A tryptophan, its broad ring projecting from a helix, is the most distinctive residue of the site on our target, the exopolysaccharide production negative regulator of Rhizobium meliloti. Facing it is a 69-residue minibinder. Every structure and outcome here is computed by a structural model, so each is plausible but untested by experiment.

Target: TAAGPARAFDPGAGVTKESGPFALFKFGFSAYKSGRKDEAVEAYRYAAEKGHTGSRWALANMYAYGDGVAENDLEAFKIYSEIAQQGVEPGSEDTGYFVNALISLAGYYRRGIPDTPVRSDLSQARQLYFQAASTFGVAEAQFQLARMLLSGEGGSVNVQQAKKWLNRARKNGHAGAMGVFGNVIFQEGQTARGLAYMTAALGQCSPKDRPWLQAMQEQAFSLATEDDRRVAITMSQNMHLQNDDD

Starting binder: MIDRFFDDGFFSFYFLDDEDAPGVSFFFYFQIDDGVFFSFYDDDGSHLLSVISPSPDEDTIRRLIARLR

The predicted pose of the binder on its target:
Amino acid sequence: TAAGPARAFDPGAGVTKESGPFALFKFGFSAYKSGRKDEAVEAYRYAAEKGHTGSRWALANMYAYGDGVAENDLEAFKIYSEIAQQGVEPGSEDTGYFVNALISLAGYYRRGIPDTPVRSDLSQARQLYFQAASTFGVAEAQFQLARMLLSGEGGSVNVQQAKKWLNRARKNGHAGAMGVFGNVIFQEGQTARGLAYMTAALGQCSPKDRPWLQAMQEQAFSLATEDDRRVAITMSQNMHLQNDDD
Amino acid sequence: MIDRFFDDGFFSFYFLDDEDAPGVSFFFYFQIDDGVFFSFYDDDGSHLLSVISPSPDEDTIRRLIARLR
């Protein structure tokens, strides 16, 4: 079949599917902000084919959440895998995209993708979180790795190693990790200190974490003595995520 | 700022108005060892700055944006 001339995405600026990846991303980003998400996806697709990592990442997220396209976890998985295989030097411009890809892939390997060849692989999930947690120091990965160690997902249960990762994530500003760390040491007999961490975490967490942190904190408080509750509340007032210098 | 994000909430992604931050179109951040990793971009996706800062609070974000002007 004969191919016609490429249609312009932006006739005034001369942006077409043959344009460079930065021009394509610029049009796509403008279209996305304006709510023209079908145009954004198309521009991002061409930019991604030309190697623009930000476009690959944007496209993967749009597939993962059905944002402007029908949700397609397999397509998102493939793109995140391409980003991860590319590698990155820590601190380079692509570091954030790479880290997001590692964590998104770990999530896919944790659950698998129904009706596709991507099966749950908890060992792979743990390895991806470990890379993000150790090499890139990412607090969310440290937290997720710790939860897998507490539950035995992808390997043996290892509470002591989980505590180390939780404490590291807590020191890096992760409220969920502070709460879970508190619960672990509470179960180990450090009652007032554990309660204090859970209370502080609840006061500093994002709204999405509040229900589960609150439930955990209330259950622990119900099991504690009045003296331990009082000490914990006082202690919690000095536990802050974002000013944690040793 | 308009808070737009695509995923599980660890990766905080923000769009910026031209009025608030001319020439800076979006940024993201996440917590790492030794602080908060920030990365700022213009509207063609060109990287402007990556920096590690102790805090993601609004005053810190505004100071970082001011450095880009």

That tryptophan is the target's W57, met by binder F6, F11 and F13. Each round edits the parent, the best binder so far, and only edits that yield a new parent carry forward.

Round 1 tries F15V and D33I, which are predicted to impair binding severely. In the parent, F15 rests on target F29 and Y32, while loop residue D33 forms a salt bridge with target R168 and hydrogen bonds with Q142 and N172. Isoleucine cannot make those polar links, a plausible cost, though the edited binder has no reliable pose to inspect.

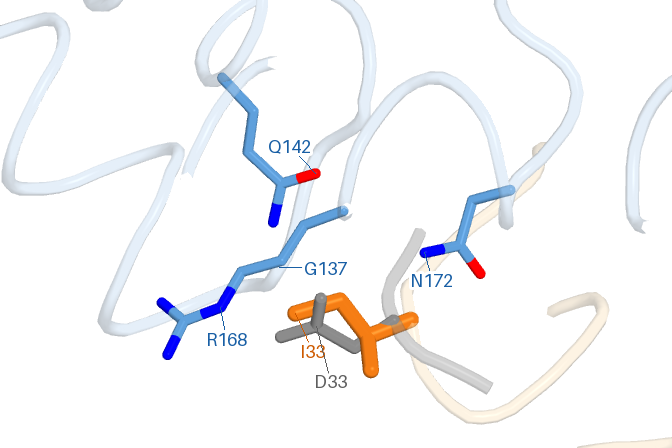
D33I beside target G137, Q142, R168 and N172, with the old side chain gray, the new one orange and target residues blue. The close-ups each come from a single predicted structure, whose polar contacts are dashed; the discussion ignores those that don't recur across predictions.

In round 2, D7H and F30W are also predicted to impair binding severely. D7 only grazes target Y65, but F30, on strand 3, lies against target G96, V99 and V138. Tryptophan may be too bulky there, though the new placement is uncertain.

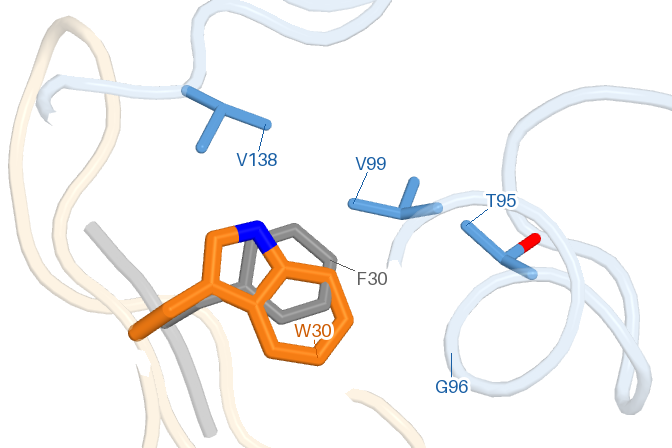
F30W with target T95, G96, V99 and V138.

Round 3 combines I32V, Y41F and D43E, which probably impair predicted binding. V32 keeps its hold on target G137 and V138. Without a hydroxyl, however, F41 loses the hydrogen bond to the backbone of target E93, and E43 gives up the salt bridge to target K26.

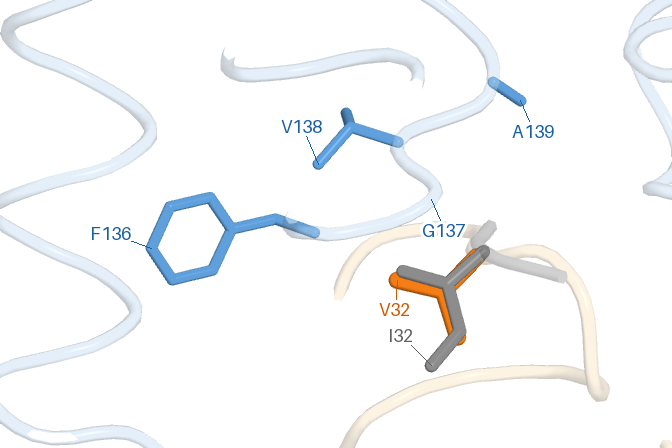
I32V along target F136, G137, V138 and A139.

With D8E, D33N and D43Y, round 4 is predicted to impair binding. The model cannot place this binder confidently. Position 8 stays acidic, but the other edits remove the charges that pair with target R168 and K26, which may explain the decline.

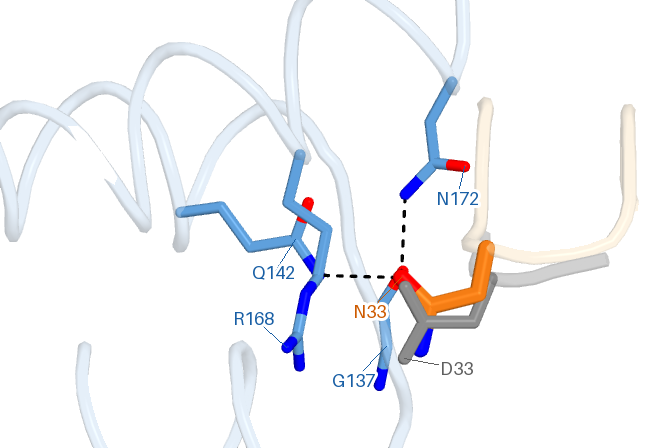
D33N near target G137, Q142, R168 and N172.

Round 5 brings I2F, Q31R and S46R, and predicted binding is essentially unchanged. R31 preserves the backbone hydrogen bond to target A139, while F2 and R46 find no steady partner. The binder shifts, trading some contacts for others, and the parent stays.

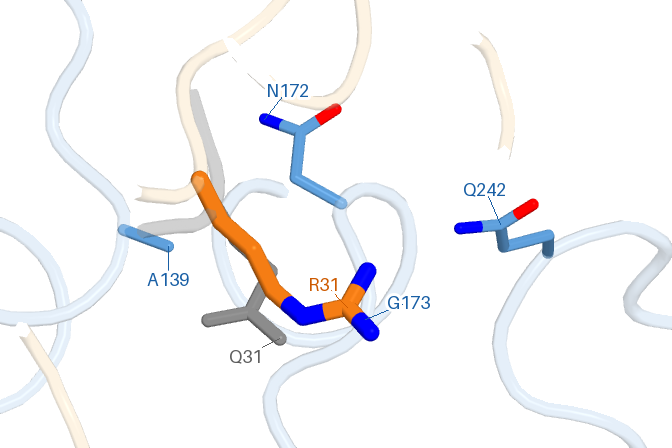
Q31R beside target A139, N172, G173 and Q242.

Round 6 pairs F37Y with S46R and is predicted to improve binding, giving a new parent. On strand 4, Y37 sits against target T95 as phenylalanine did, and its hydroxyl may suit that polar neighborhood. The long R46 now leans on target F22, which serine hardly reached. Either edit could be responsible.

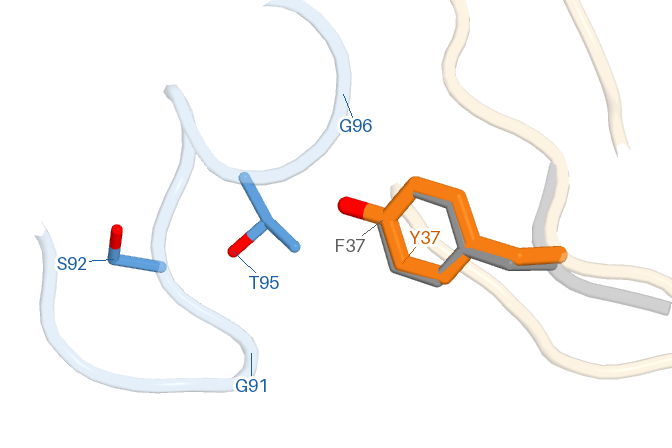
F37Y with target G91, S92, T95 and G96.

F28L and H47F, in round 7, are predicted to improve binding, and both are kept. L28 still covers target G96 and Y97, and F47 still meets target E93, so these contacts explain little. Elsewhere binder F5 gains target A58 and binder F13 gains target F29, suggesting that the sheet settles differently.

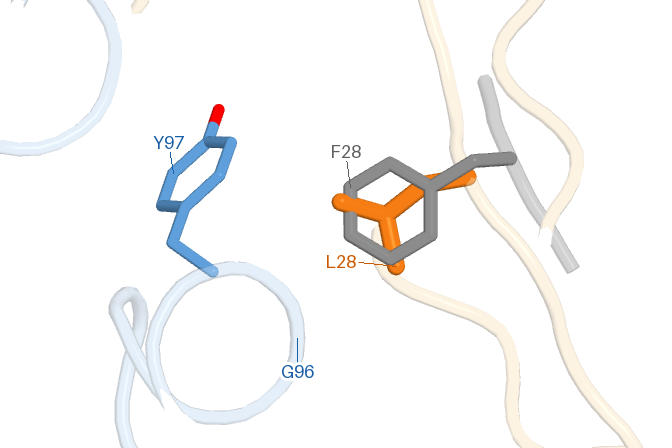
F28L against target G96 and Y97.

Round 8 tests F5V, F10L and Q31S, and predicted binding is badly impaired. The parent's F5 spans target Y32, W57 and A58, its F10 touches target E140, and its Q31 bonds through the backbone. Shrinking all three may remove too much contact surface, and no dependable pose remains.

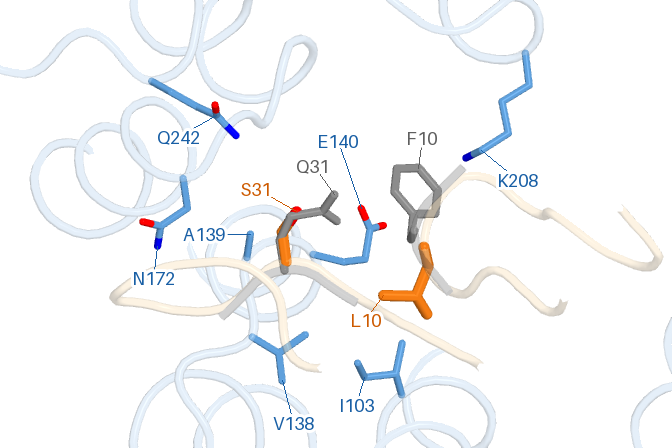
Q31S and F10L among target residues including I103, A139, E140 and N172.

In round 9, F6D and R46S are predicted to impair binding sharply. F6 normally nestles against target W57, N61 and Y65, where a small charged aspartate is likely a poor substitute. Serine also removes the long side chain lying on target F22. The resulting placement is uncertain.

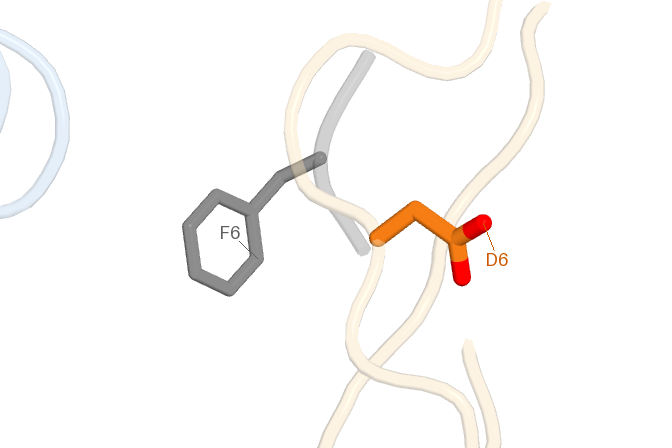
F6D, with the old binder laid onto the new pose and no target residue close enough to draw.

Round 10 joins F6D to F26L and Y41I, again greatly impairing predicted binding. Besides F6, it replaces the ring facing target F25 and F29 and the tyrosine bonded to target E93. With three aromatics gone and no trustworthy pose, the blame cannot be divided.

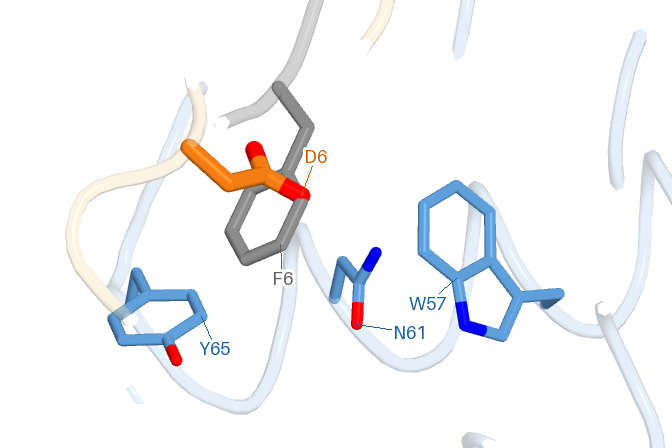
F6D with target W57, N61 and Y65.

D3F, Q31Y and Y37H make up round 11, which is predicted to impair binding. F3 reaches target F29 and K33, and Y31 spreads over target N172, G173 and Q242. But H37 scarcely meets target T95, and binder F6 loses target N61. The added contacts apparently fail to compensate.

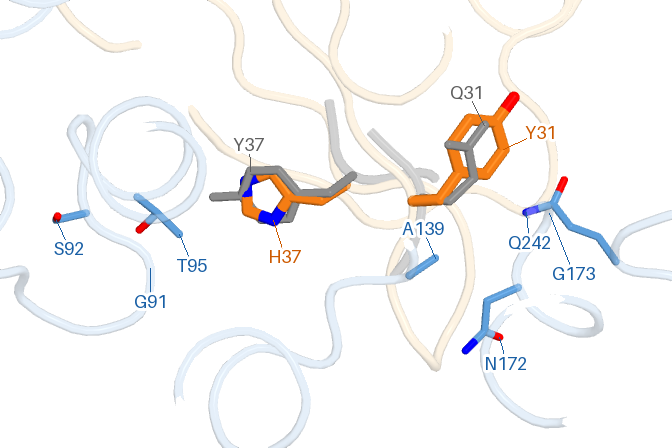
Q31Y and Y37H with target residues including T95, A139, N172 and G173.

For round 12, F11Q and R46W, the prediction is severely impaired binding. The parent's F11 sits among target W57, G96 and N100, and polar glutamine may fill that space poorly. Tryptophan could also fit badly beside target F22, but the pose is too uncertain to tell.

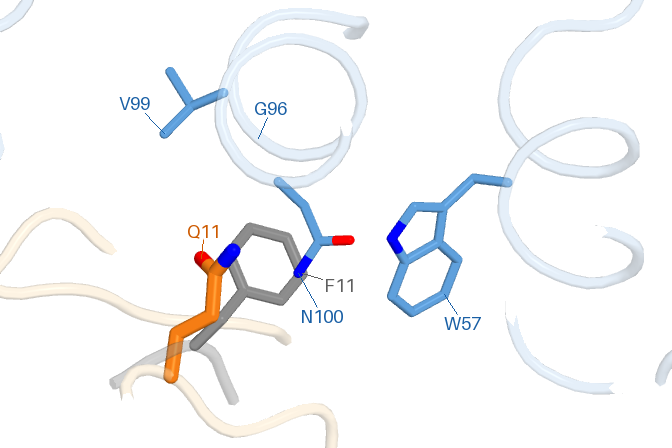
F11Q near target W57, G96, V99 and N100.

Round 13 introduces F5Y, F13M and Q31R, which are predicted to improve binding and pass into the parent. Y5 keeps target Y32 but exchanges W57 and A58 for F29. M13 retains only target W57. R31 adds a hydrogen bond to the backbone of target N172, a natural role for arginine. That may help, although round 5 includes Q31R without this bond or a net gain.

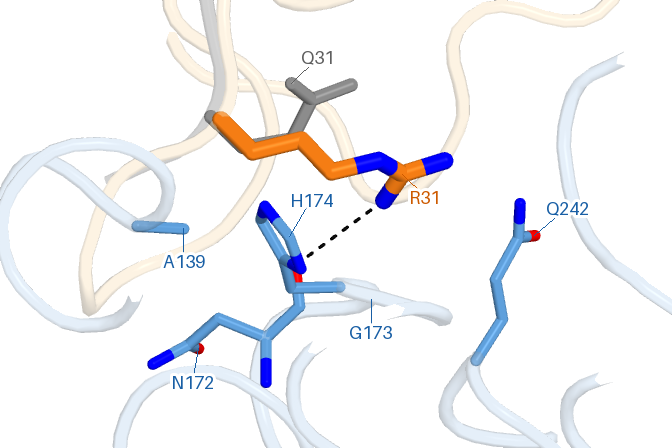
Q31R with target A139, N172, G173, H174 and Q242.

In round 14, I32V, D43E and S53A are predicted to improve binding slightly, and all carry forward. V32 holds target G137 and V138 as before, and A53 has no steady partner. The longer E43 forms a salt bridge with target K26. It fails to do so in round 3, so any benefit seems to depend on context.

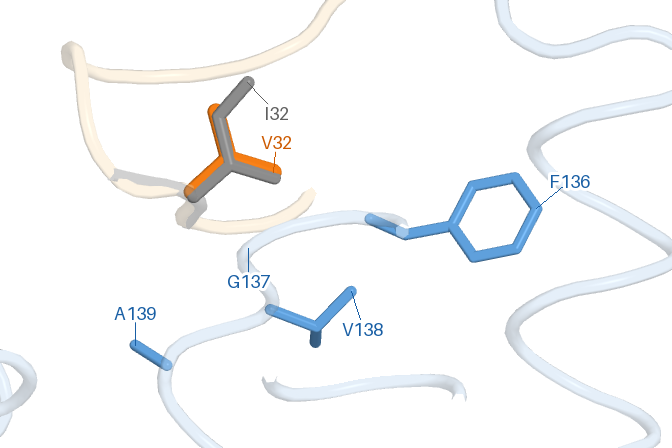
I32V beside target F136, G137, V138 and A139.

Round 15 applies Y5D, V32L and F47H, heavily impairing predicted binding. Aspartate removes the ring lying on target F29 and Y32, while leucine changes the shape offered to target G137 and V138. Histidine replaces the ring by target E93. No convincing pose emerges to separate these effects.

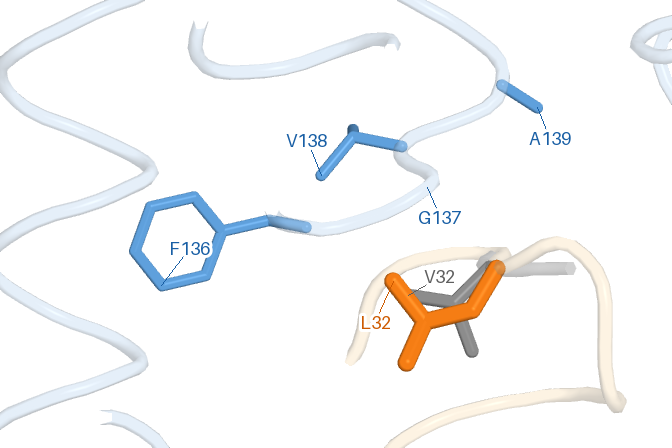
V32L along target F136, G137, V138 and A139.

R31Q, D34T and G45Y, in round 16, are predicted to impair binding. Q31 loses the hydrogen bond to target N172, which T34 only brushes. Y45 gains target F25, K26 and F29, yet binder F15, L28 and Y41 each shed a contact, perhaps because the new ring displaces the sheet.

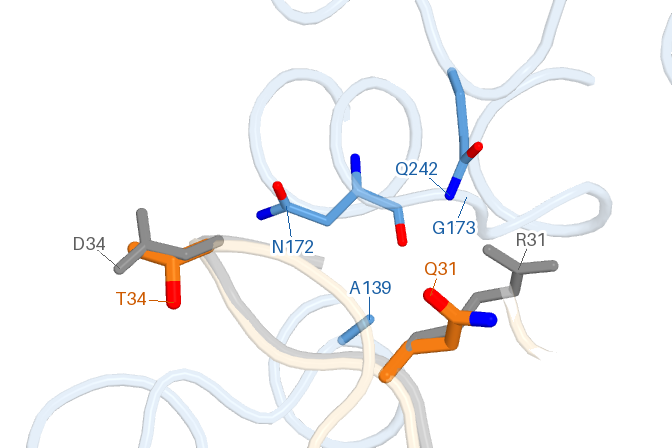
R31Q and D34T near target A139, N172, G173 and Q242.

Round 17 tries F6Y, F30L and V32S, which are predicted to impair binding drastically. The edits add a hydroxyl near target W57, N61 and Y65 and trim two nonpolar side chains around target V138. Either change could spoil the fit, and the model finds no secure placement.

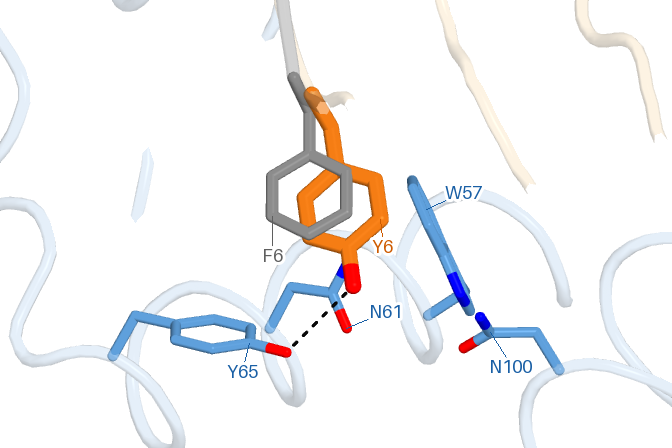
F6Y with target W57, N61, Y65 and N100.

With Y5D, Y37H and R46N, round 18 strongly impairs predicted binding. D5 keeps target F29 but loses Y32, N46 lets go of target F22, and H37 stays on target T95. Binder F6 and F11 also lose contacts. Both designs carrying Y5D fare badly, hinting that this aromatic patch disfavors an acid.

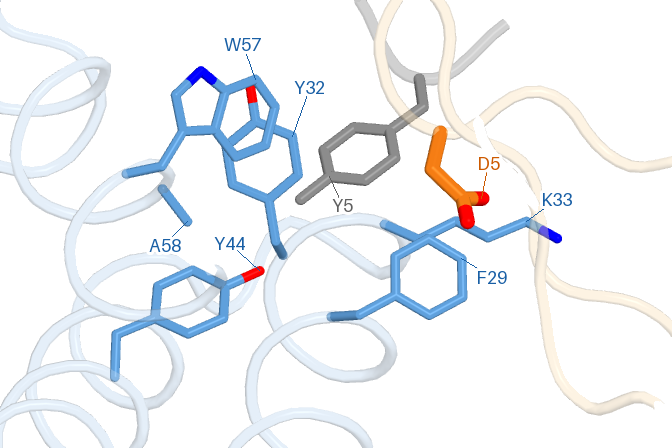
Y5D among target F29, Y32, K33, Y44, W57 and A58.

Round 19 makes the reversions E43D and F47H, leaving predicted binding about the same and the parent in place. D43 loses the salt bridge to target K26, while H47 still meets target E93. Neither that bridge nor phenylalanine at 47 appears essential.

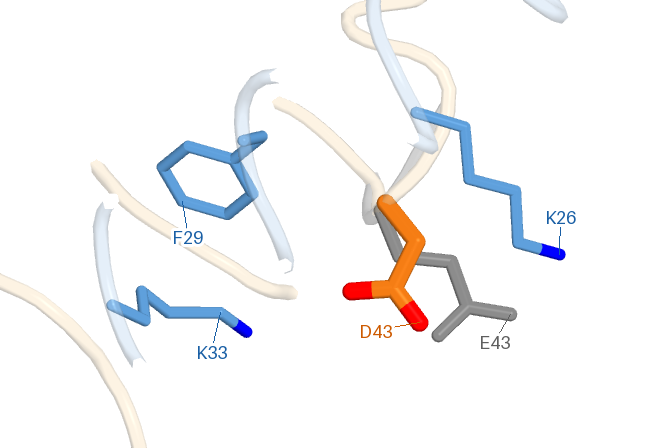
E43D beside target K26, F29 and K33.

The best design overall comes from round 14 and is predicted to bind far better than the start. It carries F5Y, F13M, F28L, Q31R, I32V, F37Y, D43E, S46R, H47F and S53A.

Final binder: MIDRYFDDGFFSMYFLDDEDAPGVSFFLYFRVDDGVYFSFYDEDGRFLLSVIAPSPDEDTIRRLIARLR

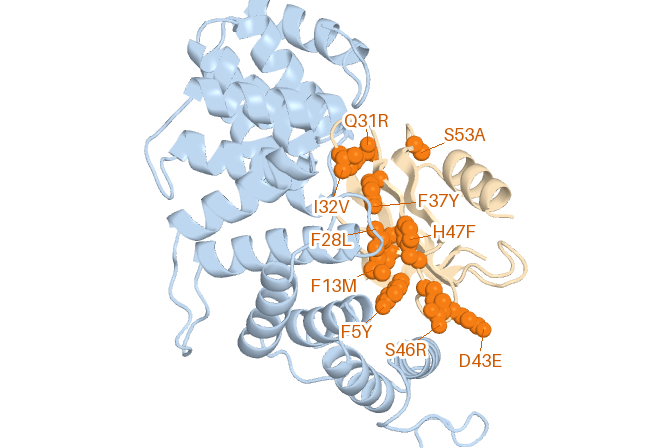
The whole final complex, with the target pale blue, the binder pale orange and side chains that differ from the start as orange spheres.

So what does this target want? The predictions favor a broad nonpolar face with polar anchors. Binder F6 and F11 flank target W57, while an aromatic at binder position 5, along with F15 and F26, covers the helix around target F29. Binder F30 and a valine or isoleucine at 32 meet target V138. Not every position needs a ring, since methionine serves at 13 and leucine at 28.

Among polar residues, the predictions favor binder D33 facing target R168, Q142 and N172, and Y41 bonding to the backbone of target E93. They also favor tyrosine at binder position 37 and arginines at 31 and 46. Position 43 appears to accept either acid, and 47 either phenylalanine or histidine.

Designs fare worse in the model when they put aspartate at 5 or 6, replace F11 with glutamine, resize F30, or remove the charge at 33 or the hydroxyl at 41. Because every round combines edits, these preferences are inferred from groups of changes.